Researcher: The chemical problem here is a mixed surface. The target's helices and loops offer greasy side chains (Leu51, Ala54, Met58, Phe110, Val129) right beside histidines (His47, His133, His137) and charged groups such as Asp101, Arg107 and Arg112. A binder has to fill the greasy part without leaving the polar groups unpartnered. The target is the damage-inducible protein DinB from an Acidobacteriota bacterium.

Target sequence: MPLADAIIAELEREGKSTARILERVPREKFAWKPHEKSMSLGQLAWHIANLPSAALRMLRDGRVEVGKARPAANPDETQDLVEVFHRNLETLKSALLETSDAALMERFSFTRDGEPLTSFPKLGMLRTVLLNHSYHHRGQLTVYLRLLDIPVPAMYGRSADESAFDR

The binder is an 84-residue helical minibinder, and it is the first reference.

Starting binder: MKKRKKISDEEFLELAEMFDRVVSQQNALLEMFEDNEDLLDDNEEEFPEFSESANAFFEKFMEFWDGDLSDDELEELLRFFGLR

The predicted pose of the binder on its target:
């Protein structure tokens, strides 16, 4: 079985949960921050939505310069957040369908002034920078929603808000 | 005679420990990805460590993945390392 198929299956399963929480993000609150040193709600939500696009570029390029790696996190109010996420996810899945195990084991590097700081398999980049990173930020987003008194969806179990809505 | 497992419990534990090192060291990568250039010097020694840990883990993982695994071993490997 191709390794890419396992990654695609994880992206499909987890992407449903990510889309559900992104649907809860109110556009009128994009500028709100829990702290002056934190990302705003809009920055965090758009960062999550653009992670698959950043991962695709890194998969194709095999390298990225530090300082240019960050996905676009500035809200683009000309586009729908959830539609952008789905589009980015489908584009990444399509590329993975054509990606062999050997290609996933090719090296990926973060660079500084063109010099590699790291050298490890692209499969490792997908596990850390895309998958684990998405889950970390998705967890942060649930706290943002709670602080704003926005109902938090059930992710891996019931939430307090879904019990309140079941009545 | 029952088919022997290709991956012993001890080998799975070793692979799990290698994976734990990769995950515990990923913060330096995530800081670079988040464009925190001021932290690059603070994490400079962690970059070679992450590369070493990741290469070791994925090379060992691929030895098992390319091996003649039973369906149960394949599912266990995928589930344990978050690929399913």

Where do the structures and outcomes come from?

Modeller: Everything is computed, not measured: a structure prediction model supplies the complexes, and comparing their interface scores gives each edit's effect. Whether any of these proteins really binds is unknown.

Researcher: Take the mutant Q26Y with E34I. On the binder's first helix, Gln26 packs against target Thr128 and hydrogen-bonds to Asn132, while Glu34 hydrogen-bonds to target His47, His133 and His137. How would you characterise its binding?

Modeller: Strongly impaired, by prediction, so the reference stays. Neither new side chain can be placed with confidence. Isoleucine cannot hydrogen-bond to the histidines, which may contribute, but the two edits are not separated.

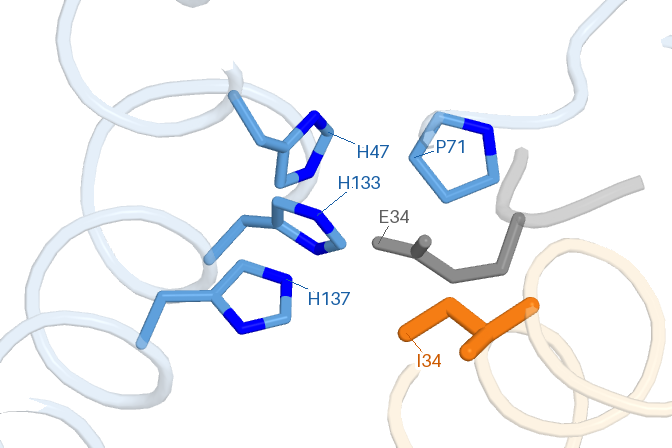
Binder edit E34I, with the old side chain in gray, the new one in orange and target residues His47, Pro71, His133 and His137 in blue. Throughout, dashed lines are the polar contacts of just the one model drawn; the text follows the consensus of the predictions, so the two can differ.

Researcher: Now E34D alone, at that same histidine-facing position. Would you expect it to destabilise the complex?

Modeller: No, the complex is predicted to be more stable, and E34D is carried into the reference. Asp34 keeps the hydrogen bonds to all three target histidines, and binder Phe47 gains contact with target Thr118. The shorter acid probably suits the site because it retains the charge and the hydrogen bonding.

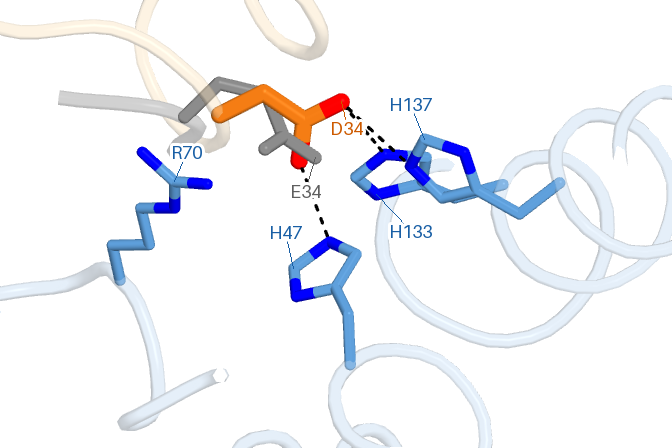
Binder edit E34D beside target residues His47, Arg70, His133 and His137.

Researcher: Next, M32Y with W65M. Met32, on helix 1, packs on target Val66 and Phe110. Trp65, on helix 2, packs on target Met1 and Leu3 and hydrogen-bonds to Asp101. Does the mutant favour binding?

Modeller: It disfavours it, and the predicted loss is large; the reference stands. Neither replacement settles into a reliable position. Methionine's side chain cannot replace tryptophan's hydrogen bond to Asp101, a plausible part of the cost, though M32Y may matter as much.

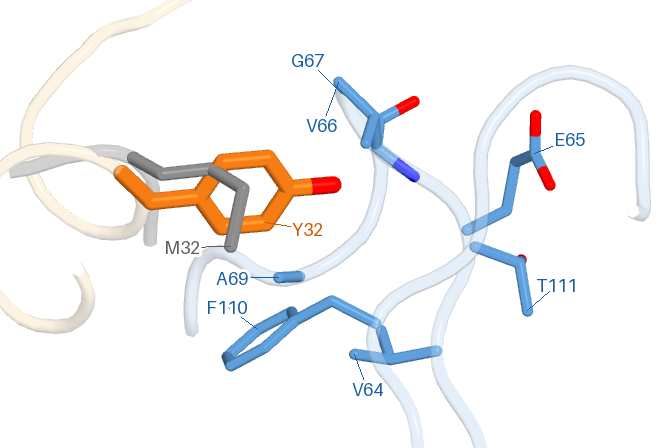
Binder edit M32Y near target residues Val64, Glu65, Val66, Gly67, Ala69, Phe110 and Thr111.

Researcher: Consider N55L with R84K. Asn55, on helix 2, hydrogen-bonds through its side chain to the backbone of target Ser119 and packs on Phe120. Arg84, at the binder's tail, only grazes target Arg13. How does binding change?

Modeller: It is predicted to be severely impaired, and neither edit is kept. Both new side chains are poorly defined. Leucine cannot make the hydrogen bond to Ser119, a likely contributor, but R84K came along with it.

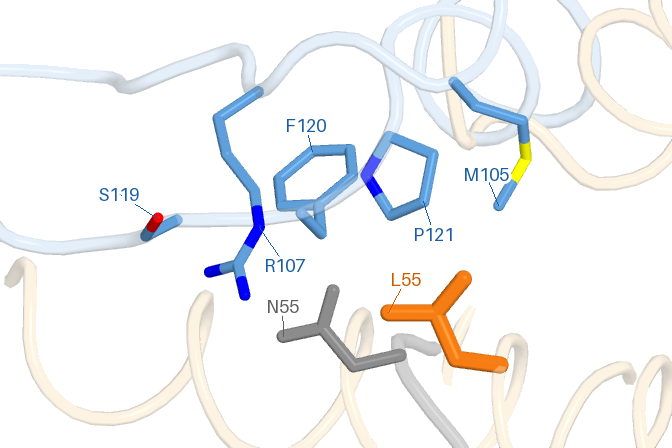
Binder edit N55L, laid onto the earlier design's pose, with target residues Met105, Arg107, Ser119, Phe120 and Pro121.

Researcher: Then P48V with F50Y, both on helix 2. Pro48 makes only slight contact with target Leu117; Phe50 packs on target Phe120 and Thr128. Is the complex destabilised?

Modeller: Yes, heavily, according to the prediction, so the reference is unchanged. Yet Tyr50 still packs on Phe120 and Thr128, and Val48 has no lasting contact. These contacts do not explain so large a drop.

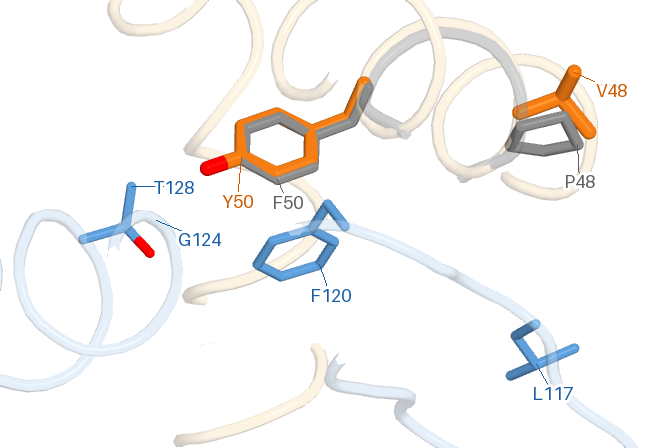
Binder edits P48V and F50Y near target residues Leu117, Phe120, Gly124 and Thr128.

Researcher: Q26E with L30F returns to helix 1. Gln26 packs on target Thr128 and Asn132 and hydrogen-bonds to Asn132; Leu30 packs on target His133. Does this pair favour binding?

Modeller: It is predicted to favour it, and both edits join the reference. Glu26 keeps all of Gln26's contacts. Phe30 reaches target Asn132, His133 and His136, while binder Leu29 gains Val129, and Phe33 gains His47 but gives up Pro71. The larger aromatic ring probably covers more of the target, though the pair was not split.

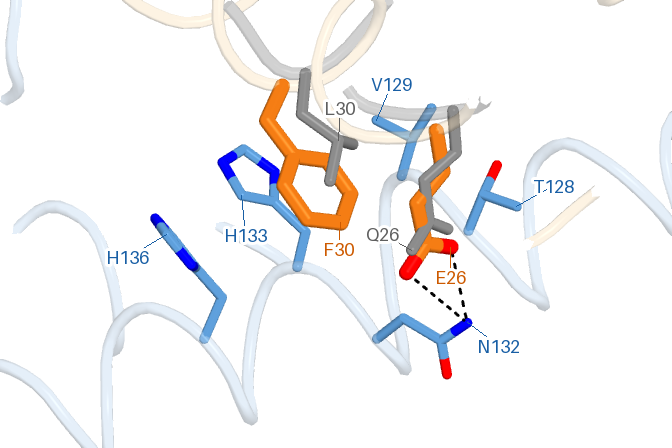
Binder edits Q26E and L30F near target residues Thr128, Val129, Asn132, His133 and His136.

Researcher: F80D is a single edit on helix 3, where Phe80 just brushes target Arg127. An acid near an arginine sounds attractive. How would you characterise the outcome?

Modeller: Binding is predicted to be greatly impaired, and Phe80 stays. Asp80 has no dependable position, so no salt bridge can be claimed. The slight contact lost cannot explain the drop; a charge replacing a greasy ring may disturb the binder's own packing.

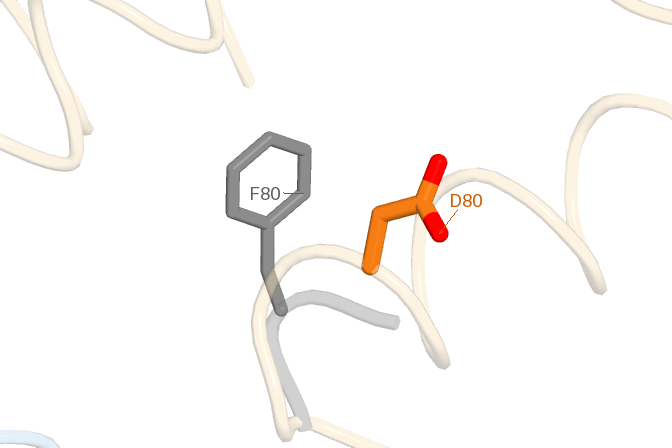
Binder edit F80D, laid onto the earlier design's pose, with no target residue close enough to be drawn.

Researcher: A four-edit mutant: M32I, F58H, M62L and L78F. Met32 packs on target Val66 and Phe110; Phe58 on Met105, Leu123, Gly124 and Arg127; Met62 on Leu3, Asp101 and Met105; Leu78 on Met1. Would you expect destabilisation?

Modeller: Yes, a large one is predicted, and none of the four is kept. All four new side chains lack a trustworthy placement. Histidine is smaller and more polar than phenylalanine, so it may cover that patch poorly, but the blame cannot be assigned.

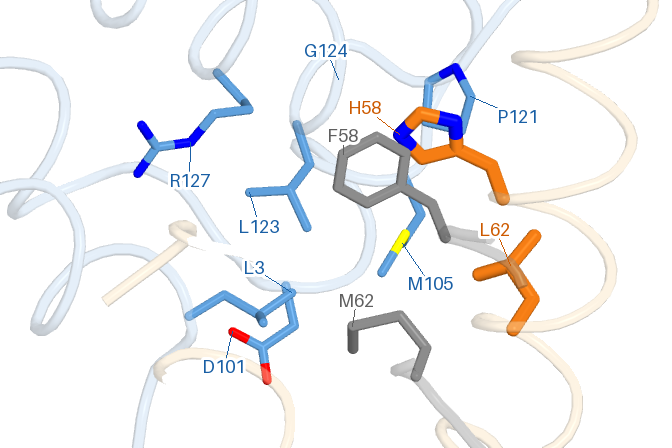
Binder edits F58H and M62L near target residues Leu3, Asp101, Met105, Pro121, Leu123, Gly124 and Arg127.

Researcher: Another four: N27Q, F33Y, F47L and F61W. Asn27 barely meets target His136. Phe33 sits among target His47, Leu51, Ala54, Met58, Phe110, Val129 and His133. Phe47 packs on Leu117 and Thr118, and Phe61 on Leu3. Favourable or not?

Modeller: Strongly disfavoured, by prediction; the reference holds. The binder adopts a different pose. Tyr33 now meets target Val64 and Arg70 instead of the pocket, Gln27 meets Thr128, Leu47 meets Arg112 and Leu117, and Trp61 meets Pro121. Tyrosine's extra hydroxyl may fit badly in a mostly greasy pocket, but four changes are entangled.

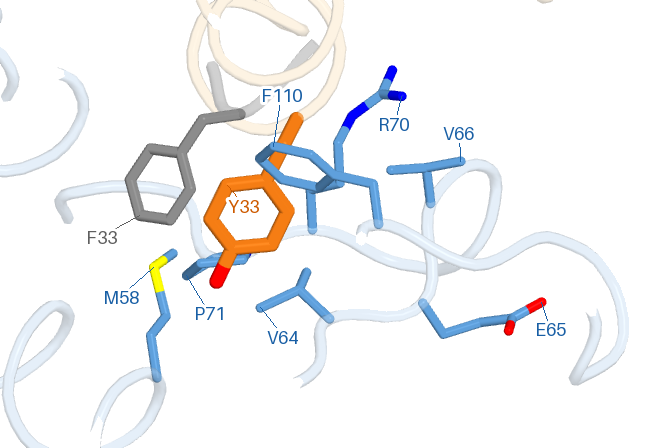
Binder edit F33Y near target residues Met58, Val64, Glu65, Val66, Arg70, Pro71 and Phe110.

Researcher: F33L with S51A tests the same pocket. Ser51, on helix 2, hydrogen-bonds through its side chain to the backbone of target Ser119. How is binding affected?

Modeller: It is predicted to be impaired, clearly but less drastically, and neither edit is kept. Leu33 retains only Phe110, Val129 and His133, Ala51 grazes Leu117 and Thr118, and the pose shifts. Leucine fills less space and alanine cannot replace serine's hydrogen bond; either could contribute.

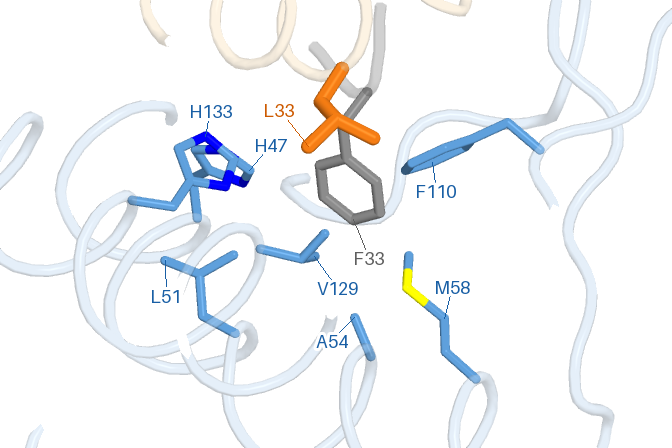
Binder edit F33L near target residues His47, Leu51, Ala54, Met58, Phe110, Val129 and His133.

Researcher: V23E, D35S, E46I and L83A lie mostly off the interface. Val23 hardly meets target Asn132, Asp35 and Glu46 have no stable target contact, and Leu83 packs on target Ala6. Does this destabilise the complex?

Modeller: No, it is predicted to be more stable, and all four edits enter the reference. Glu23 still only skims Asn132, and the other three have no lasting target contact. Phe58 even loses Met105. The contacts do not explain the gain, and no single edit can claim it.

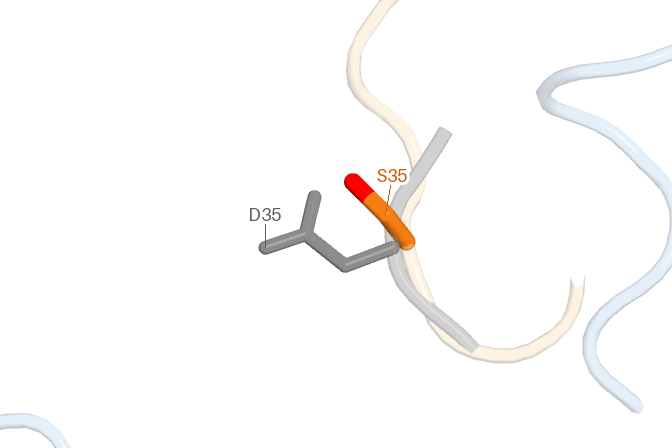
Binder edit D35S, with no target residue close enough to be drawn.

Researcher: Now E23V, which reverses one of those, with F33L, D38E and F58Y. Glu23 and Asp38 contribute little or nothing at the interface. Phe33 fills its pocket and shares a backbone-to-backbone hydrogen bond with target Arg70; Phe58 packs on Leu123, Gly124 and Arg127. Does the mutant favour binding?

Modeller: Neither way, it seems: the prediction is about level, and the reference is retained. Leu33 keeps only Phe110 and Val129, and Tyr58 trades Arg127 for Pro121. Elsewhere, binder Glu26 hydrogen-bonds to Thr128 and Glu37 forms a salt bridge with Arg112. Those polar gains may offset the lost packing.

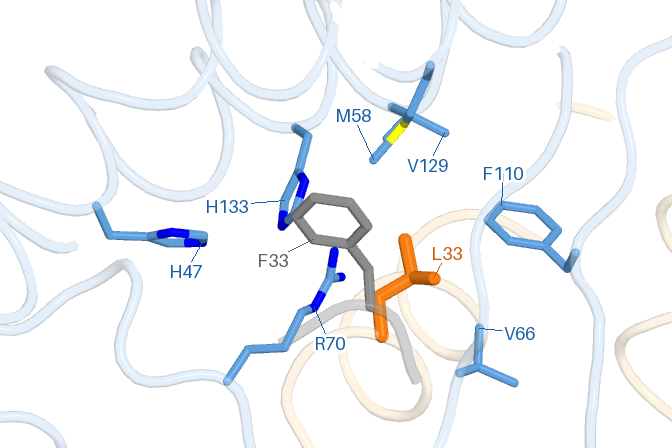
Binder edit F33L near target residues His47, Met58, Val66, Arg70, Phe110, Val129 and His133.

Researcher: L39A is a single edit in a binder loop, where Leu39 has no steady target contact. What happens to binding?

Modeller: It is predicted to be essentially unchanged, and L39A is not carried forward. Ala39 makes no steady contact either, though Leu78 loses target Met1. With no direct contact to lose, a small effect is reasonable.

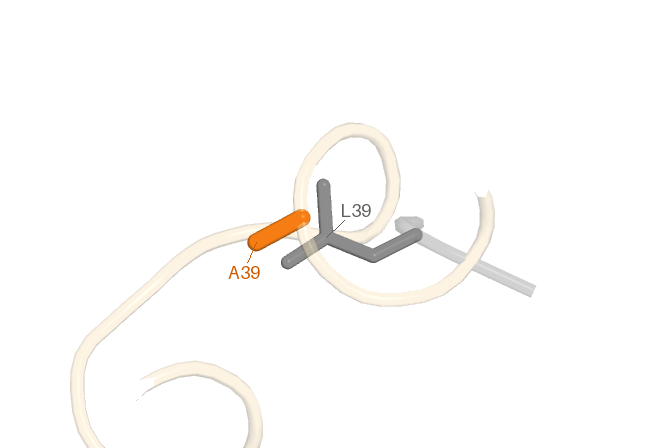
Binder edit L39A, with no target residue close enough to be drawn.

Researcher: Then L29P, F50Y, N55H and F61R. Leu29 packs on target Phe110, Phe50 on Phe120 and Thr128, and Phe61 on Leu3. Asn55 hydrogen-bonds to Arg107 and the backbone of Ser119, and packs on Phe120. Would this destabilise the complex?

Modeller: Yes, severely, by prediction, and the reference stays put. None of the new side chains has a reliable position. Proline commonly disrupts helices, so L29P may be damaging inside helix 1, but the other edits remain suspects.

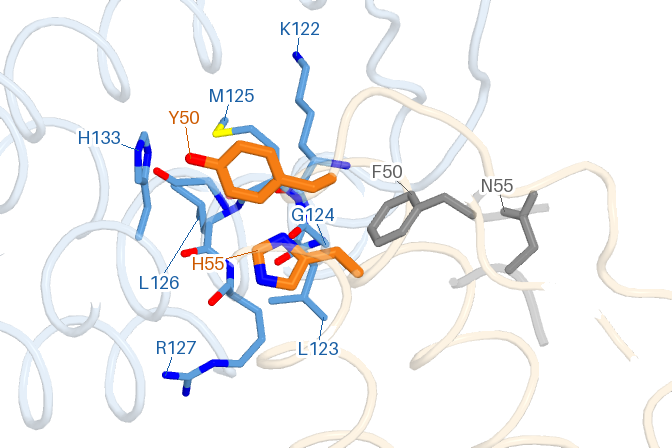
Binder edits F50Y and N55H, laid onto the earlier design's pose, near target residues Lys122, Leu123, Gly124, Met125, Leu126, Arg127, Val129 and His133.

Researcher: And N27K, F30Y, D38Y and G82R? Asn27 barely reaches target His136, Phe30 packs on Asn132, His133 and His136, Asp38 has no steady contact, and Gly82 hydrogen-bonds through its backbone to target Arg13. Does this favour binding?

Modeller: It disfavours it, with a large predicted loss, and no edit is kept. All four replacements are uncertainly placed. G82R brings a positive charge near Arg13, which could repel, but the cause is not isolated.

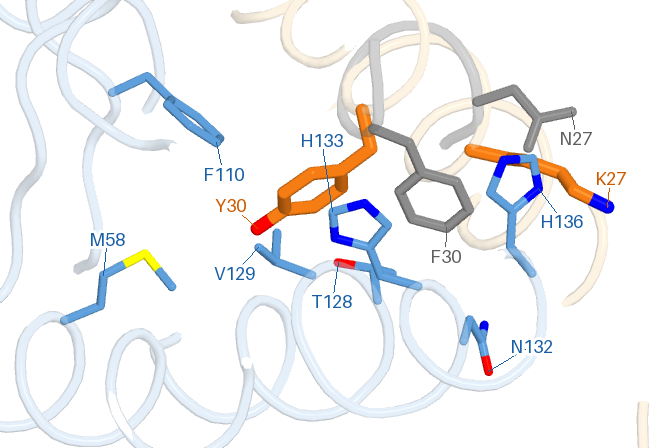
Binder edits N27K and F30Y, laid onto the earlier design's pose, near target residues Met58, Phe110, Thr128, Val129, Asn132, His133 and His136.

Researcher: Which design is best overall, then?

Modeller: The reference carrying V23E, Q26E, L30F, E34D, D35S, E46I and L83A. It is predicted to be far better than the start, with a confidently modelled interface.

Final binder: MKKRKKISDEEFLELAEMFDRVESQENALFEMFDSNEDLLDDNEEIFPEFSESANAFFEKFMEFWDGDLSDDELEELLRFFGAR

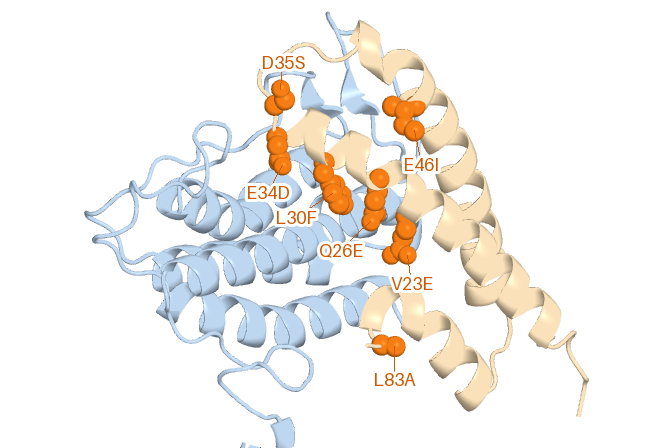
The whole final complex, with the target in pale blue, the binder in pale orange and the side chains that differ from the start as orange spheres.

Researcher: What does this target want from a binder?

Modeller: The predictions favour an acid at binder position 34 facing the three target histidines, with aspartate ahead of glutamate. They favour phenylalanine at 33 in the greasy pocket: tyrosine appears only in a losing combination, and leucine in one loss and one tie. Phenylalanine at 30 and glutamate at 26 arrive together in a gain, so their shares are unknown.

On helix 2, keep Asn55 and Ser51 for the target's Ser119 backbone, Phe50 against Phe120 and Thr128, and Trp65 near Met1, Leu3 and Asp101. Changes there occur only in losing mutants, always with company. Phe58 also suits its patch, though tyrosine appears in the tie.

Avoid a charge at Phe80, the one large loss traced to a single edit. Be wary of proline at 29 and arginine at 82, where the evidence is mixed with other edits. Position 39 looks tolerant. Finally, edits away from the interface can matter: four of them together bring a predicted gain that contacts alone do not explain.